# Fitting a minibinder to a transposase helix-turn-helix domain

A lone tryptophan stands on a helix of the target, a transposase helix-turn-helix domain-containing protein from Acanthoscelides obtectus. The site around it combines nonpolar helical surfaces with loops that offer backbone hydrogen bonds. All structures and binding outcomes here come from computation, not measurement.

Target sequence: MINICRKSFGEFYHLYRDARKYPEKFYEYLRMSKESFDLLLSHLDPYLCGIGTNFRERISAEQRLVITLRFLATGESYRSLALHFRLGVATVSNIVNHTCMVIWDTMKSDYLPKPTQATLG

Starting binder, 64 residues: DDDDDDEDDELIDLLIERVGKYSKRDKRILEKRKKRAKNNPRRKKQLKMNAYILLYIGYLKSKQ

In silico complex, binder last:
Amino acid sequence: MINICRKSFGEFYHLYRDARKYPEKFYEYLRMSKESFDLLLSHLDPYLCGIGTNFRERISAEQRLVITLRFLATGESYRSLALHFRLGVATVSNIVNHTCMVIWDTMKSDYLPKPTQATLG
Amino acid sequence: DDDDDDEDDELIDLLIERVGKYSKRDKRILEKRKKRAKNNPRRKKQLKMNAYILLYIGYLKSKQ
């Protein structure tokens, strides 16, 4: 699909979408099953939708999570991710940092104590 | 700054070890990033957050 826009050539539309069709590819791509990914996304979706100042880019919660998990699973730099996803480097950095904060805030009460800036009490 | 470095290293090592209980691959990636974060406090803060998130993901996988 080449109708337009940078995003239609990016990794999200070519690799991630294809990987969702094949469980083994999906696991290899994100280092988790499609079911685990969808469960995680369902927890985060209310907090990822419509946030930030990037409304004009319309980067979905699903894409934000994919980018963040690729960062974690592959050790890629923000610049490398930006190239592969056809986004600005600052956009990728903001997505990864914000999504990590959302994940952290969502799970801290259920799984981990808050470790850092705040009191650990 | 040296004191902050020591605290970060101890916490980071603990987190990396715990991540390894869920995934040797994720542990290896974190260890490589730790080496690259040497003497870089901002990268160490990111590394800590990454490790906590990987622990949560491991927890979610174990609940399936």

The binder meets the target mainly through its second and third helices. Each variant makes one or more replacements in the current lead, the best design so far, and is compared with it.

## 1. Position 46

Binder Q46, on the third helix, only grazes target F71, Y78, N97 and C100. Would the Q46->F variant be predicted to bind less well than the starting design?

No, it is predicted to bind better and becomes the current lead. The phenylalanine rests against target F71, N97 and C100, and binder M49 gains contact with target W104. A broad ring probably covers this partly nonpolar patch better than an amide does.

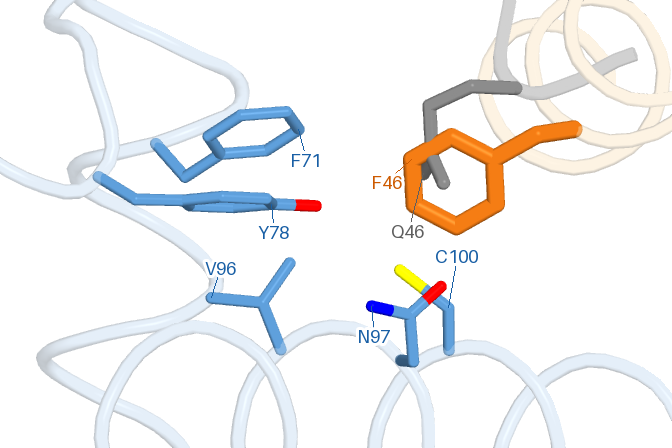
Q46->F beside target F71, Y78, V96, N97 and C100, with the old side chain gray, the new one orange and target residues blue. Dashes in these pictures mark polar contacts in a single prediction; the text counts only contacts that most of the models share.

## 2. Position 49

Binder M49 lies against target C100, M101 and W104. Does M49->F make the binder stickier in the model?

No, less sticky, so methionine stays. The ring touches target L72 and C100, the binder shifts, and its I29 loses the target's A73 to G75 stretch. A rigid ring seems to fit less easily here than a flexible chain.

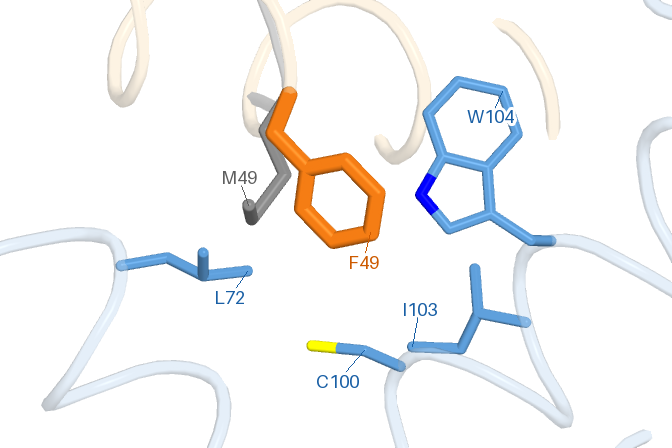
M49->F near target L72, C100, I103 and W104, with the old binder overlaid on the new pose.

## 3. Position 61

Binder K61, late in the third helix, hydrogen-bonds to the backbone of target R31 and leans on target M32. Is K61->L predicted to help or harm binding?

It harms predicted binding greatly and is dropped. The model can no longer place the binder reliably. Leucine's side chain cannot donate a hydrogen bond, which suggests that the lysine's bond is an important anchor.

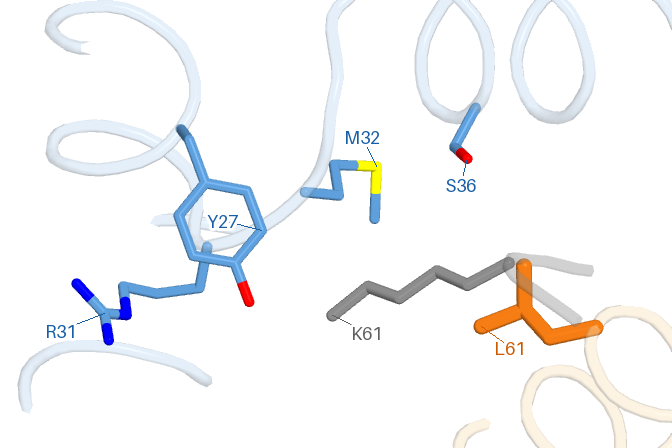
K61->L near target Y27, R31, M32 and S36, with the variant overlaid on the earlier pose.

## 4. Position 64

Binder Q64, the C-terminal residue, touches target S36. Would Q64->H be expected to bind less well than the current lead?

No, about as well, and the lead is unchanged. Histidine forms a hydrogen bond to target S36, but at a presumably mobile chain end this may gain little over bonding to water.

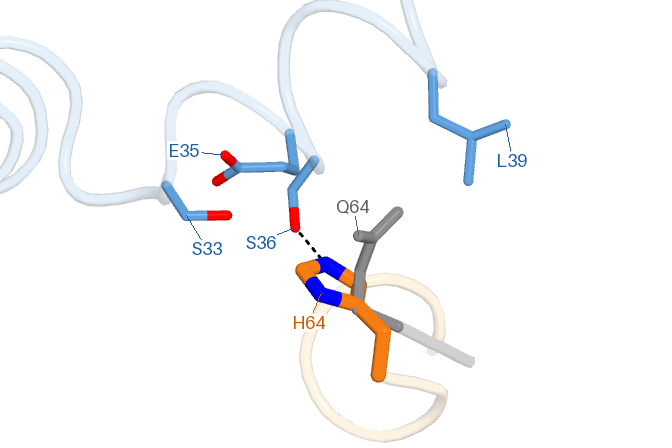
Q64->H beside target S33, E35, S36 and L39.

## 5. Position 53

Binder I53, in the middle of the third helix, sits against target C100 and I103. Does I53->T make the modelled binder stickier?

No, about equally sticky, so it is not kept. Threonine retains both contacts and adds target L72, which binder L54 now also reaches. Meanwhile binder F46 loses target F71 and C100, and binder M49 loses target W104. The gains and losses may cancel.

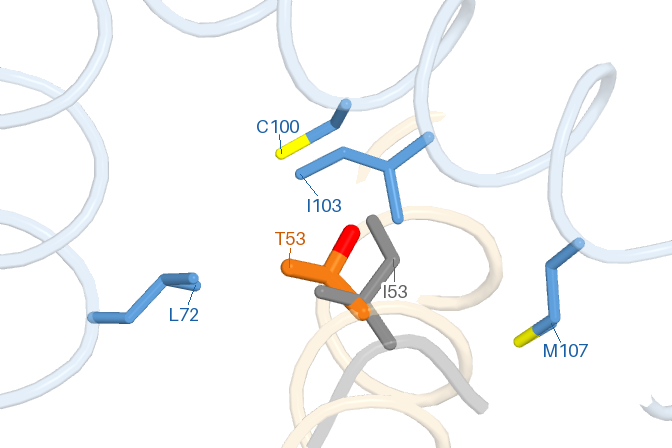
I53->T among target L72, C100, I103 and M107.

## 6. Position 53

The current lead still has I53 facing target C100 and I103. Does I53->A help or harm predicted binding?

It helps, and this variant becomes the current lead. Alanine still touches both residues, and binder L54 gains target L72, although binder F46 loses target F71 and C100. Threonine gives similar changes, so contacts alone do not explain the gain. Alanine's small size and strong helix preference may let the helix seat more comfortably.

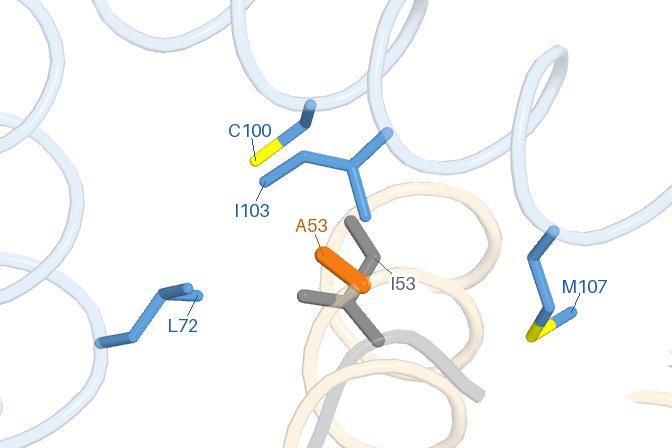
I53->A among target L72, C100, I103 and M107.

## 7. Positions 29 and 64

Binder I29, on the second helix, rests on target A73 and T74, while binder Q64 touches target S36. Would a variant with I29->V and Q64->H be predicted to bind less well?

Yes, less well, and neither replacement is kept. Valine touches target G75 instead of A73 and T74, and histidine meets target E35 and S36. Since Q64->H alone makes little difference in an earlier lead, the shorter valine is the likelier cause, though it is not tested alone.

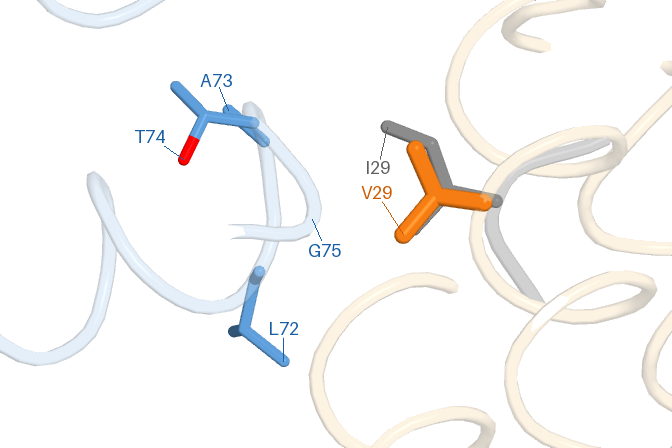
I29->V beside target L72, A73, T74 and G75.

## 8. Position 53

Binder A53 presents a methyl group to target C100 and I103. Is A53->L expected to make the binder stickier?

No, far less sticky in the model, so alanine stays. The pose moves and leucine meets target L69 instead. Binder I29 loses target A73 and T74, and binder R33 trades its backbone bond with target F71 for one with L72. Isoleucine, of the same size, is tolerated here, so leucine's shape, branching farther from the backbone, is probably what fits poorly.

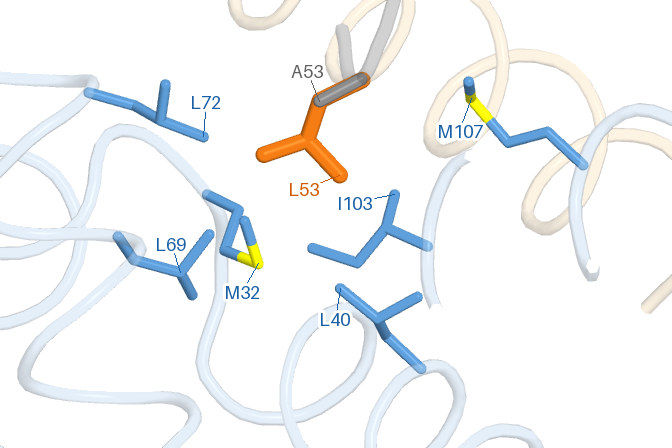
A53->L near target M32, L40, L69, L72, I103 and M107, with the old binder overlaid on the new pose.

## 9. Position 64

Binder Q64 still lies against target S36. Is Q64->R predicted to help or harm binding?

It harms predicted binding and is discarded. Arginine finds no lasting partner, despite the acidic target E35 nearby. Unlike glutamine and histidine it gives up S36, which may account for the decline.

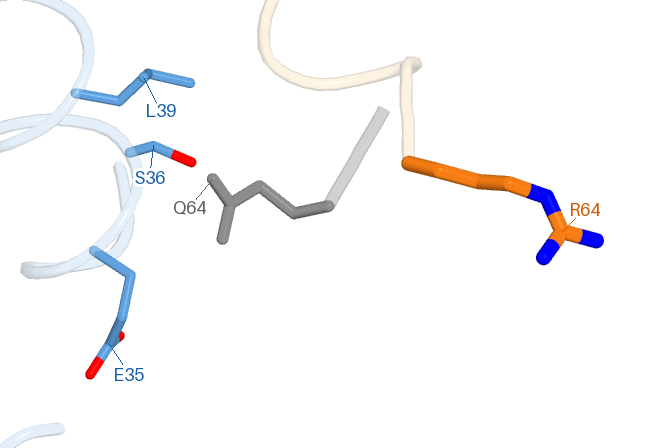
Q64->R near target E35, S36 and L39.

## 10. Positions 33 and 53

Binder R33, on the second helix, hydrogen-bonds to the backbone of target F71 and E76 and lies along F71 and G75. Binder A53 touches target C100 and I103. Would R33->Q with A53->G be expected to bind less well?

Yes, far less well, and both are rejected. The model finds no dependable placement for this binder. Glutamine lacks arginine's reach and charged hydrogen-bonding group, while glycine removes a methyl and tends to loosen helices. Either or both could be responsible.

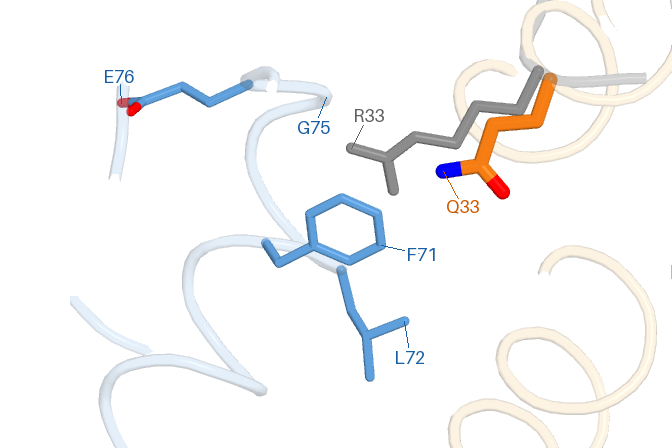
R33->Q near target F71, L72, G75 and E76, with the variant overlaid on the earlier pose.

## 11. Position 50

Binder N50, on the third helix, touches target L72. Does N50->H make the binder stickier in the prediction?

Yes, stickier, and this variant becomes the current lead. Histidine lies against target F71, L72 and C100 and hydrogen-bonds to target N97, while binder L55 gains target Y111. A flat ring with polar nitrogens appears to suit a spot that is nonpolar with a polar edge.

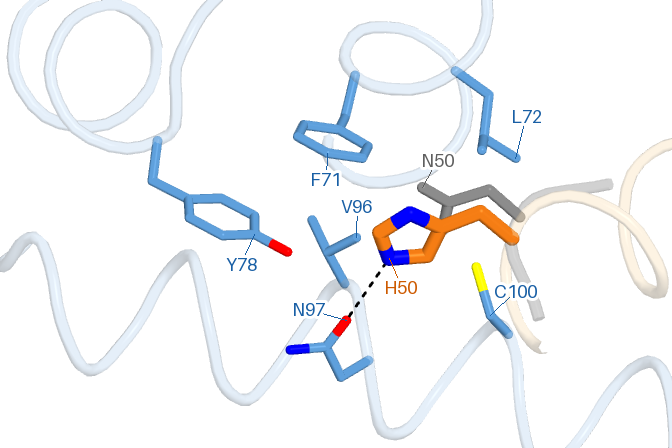
N50->H among target F71, L72, Y78, V96, N97 and C100.

## 12. Positions 25 and 29

Binder R25 hydrogen-bonds to the backbone of target A73 but sits near the similarly positive target R31. Binder I29 covers target A73, T74 and G75. Do R25->M and I29->R together help or harm predicted binding?

They harm it, and the current lead stands. Methionine makes no persistent contact. The new arginine bonds to the backbone of target A73 and T74, but binder R33 loses its bonds to target F71 and E76. Disturbing R33 may outweigh any relief of charge repulsion, though the replacements cannot be judged separately.

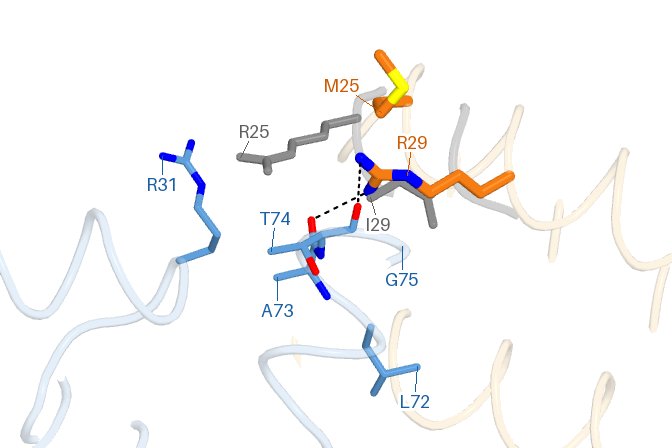
I29->R and R25->M near target R31, L72, A73, T74 and G75.

## 13. Positions 52 and 56

On the third helix, binder Y52 touches target W104, and binder Y56 touches target L40, I103 and M107. Would Y52->K with Y56->L be predicted to bind less well?

No, better, and the pair enters the current lead. Lysine keeps the W104 contact, while leucine nestles among target I103, W104, M107, K108 and L112. Binder L14 and L15, on the first helix, now reach target L120, though binder H50 loses target C100. Removing two bulky rings may let the target's C-terminal stretch draw closer, but neither replacement can take the credit alone.

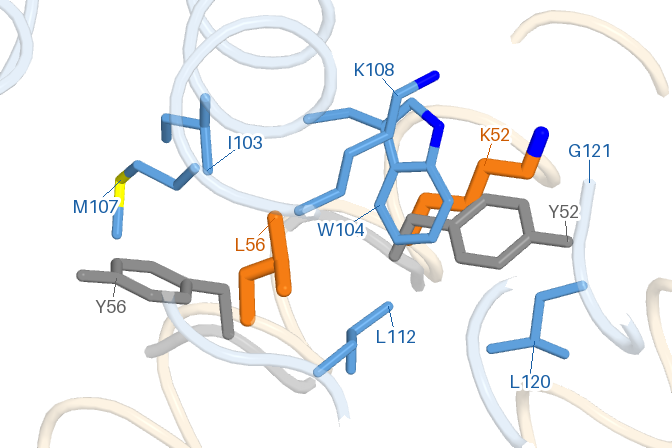
Y56->L and Y52->K near target I103, W104, M107, K108, L112, L120 and G121.

## 14. Position 56

Binder L56 is surrounded by target I103, W104, M107, K108 and L112. Does L56->A make the modelled binder stickier?

No, about equally sticky, and leucine stays. Alanine keeps only target M107, but binder I57 and L60 pick up target I103 and M107 respectively, and binder H50 bonds to target Y78. Neighbors seem to compensate, so leucine's broad contact is not essential in the model.

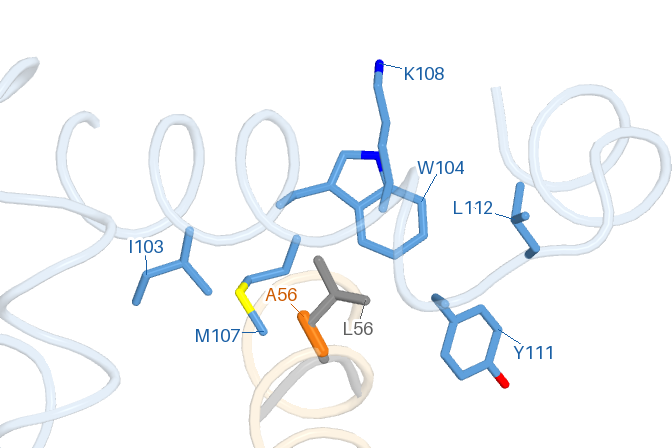
L56->A among target I103, W104, M107, K108, Y111 and L112.

## 15. Position 59

Binder Y59, on the third helix, lies along target Y111, L112 and P113. Is Y59->W predicted to help or harm binding?

Neither, really, so tyrosine remains. Tryptophan touches target D110 and Y111, and binder L55 and L56 gain Y111 too, but binder L14 and L15 lose target L120. The larger ring seems only to redistribute contact.

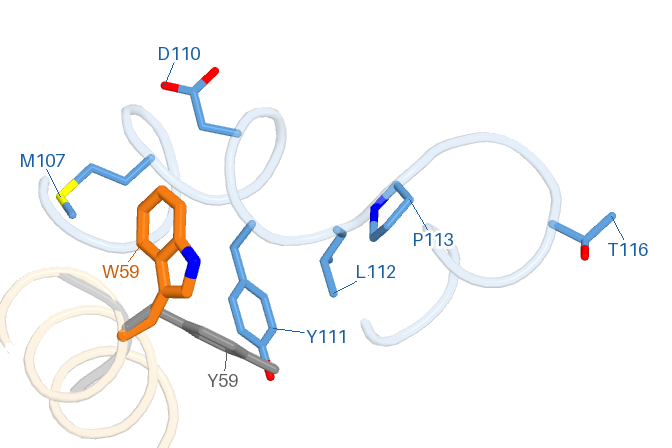
Y59->W near target M107, D110, Y111, L112, P113 and T116.

## 16. Position 46

In the current lead, binder F46 touches only target N97. Would F46->M be expected to bind less well?

No, about as well, and phenylalanine stays. Methionine makes the same contact. With H50 now in place, a sizeable nonpolar side chain appears sufficient here, aromatic or not.

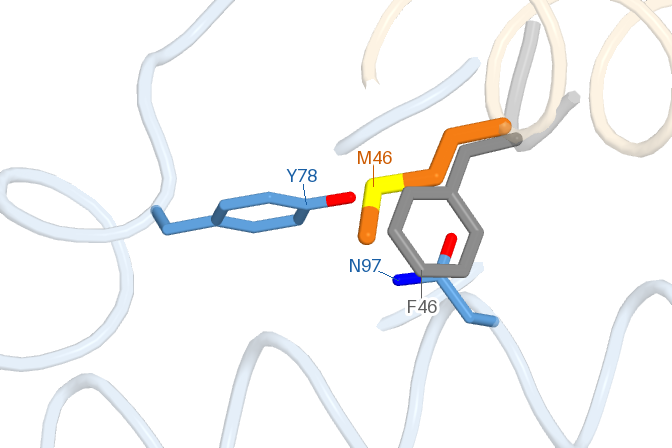
F46->M beside target Y78 and N97.

## 17. Positions 25 and 59

Binder R25 bonds to the backbone of target A73 near the positive target R31, and binder Y59 touches target Y111, L112 and P113. Do R25->Q and Y59->K make the binder stickier in the model?

No, about equally sticky, and neither is adopted. Glutamine gives up A73 but hydrogen-bonds to target R31, while lysine keeps target Y111 and L112, probably through its long carbon chain. Both positions may be tolerant, or their effects may offset each other.

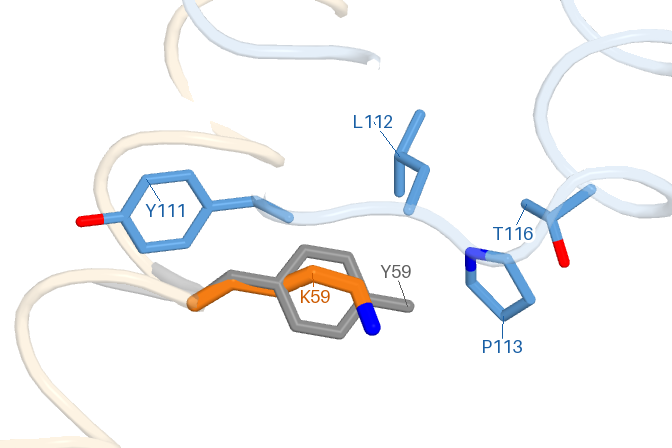
Y59->K beside target Y111, L112, P113 and T116.

## 18. Position 18

Binder R18, on the first helix, just brushes target T116. Does R18->H help or harm predicted binding?

Neither, really, and arginine remains. Histidine holds no regular contact with the target, suggesting that this peripheral position contributes little.

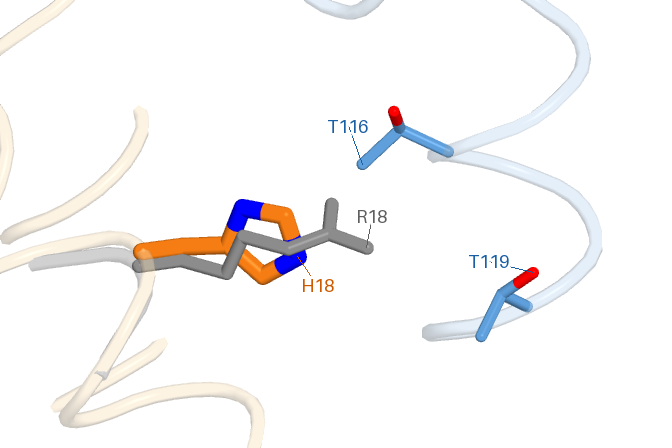
R18->H near target T116 and T119.

## The best design

Variant 13 is the overall best, carrying Q46->F, N50->H, Y52->K, I53->A and Y56->L. It is predicted to bind far better than the starting design, and the model is confident of its interface.

Final sequence: DDDDDDEDDELIDLLIERVGKYSKRDKRILEKRKKRAKNNPRRKKFLKMHAKALLLIGYLKSKQ

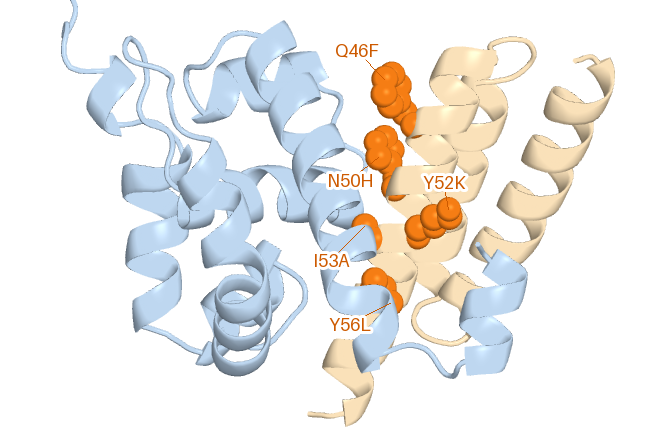
The final complex, with the target pale blue, the binder pale orange and side chains that differ from the start as orange spheres.

## What this target wants from a binder

The predictions favor a closely fitted third helix. Binder position 53 does best with alanine against target C100 and I103. Position 50 favors histidine, which combines contact with target F71 and L72 and a hydrogen bond to N97. Position 49 prefers flexible methionine to phenylalanine, and position 46 accepts either.

Around target W104 and M107, lysine at binder position 52 with leucine or alanine at 56 is favored over two tyrosines. In the final model, binder L11, L14 and L15 also meet target L120, and binder L60 touches target L39, L40 and Y111, though none is tested directly.

The predictions also favor keeping the side chains that bond to the target's backbone: binder K61 at target R31 and, on less direct evidence, binder R33 at target F71, G75 and E76. Isoleucine at binder position 29 appears worth keeping against target A73 to G75. Binder positions 18 and 59 look more forgiving.

The replacements to avoid, by prediction, are leucine at 53 or 61, phenylalanine at 49 and arginine at 64, along with combinations that disturb I29 or R33.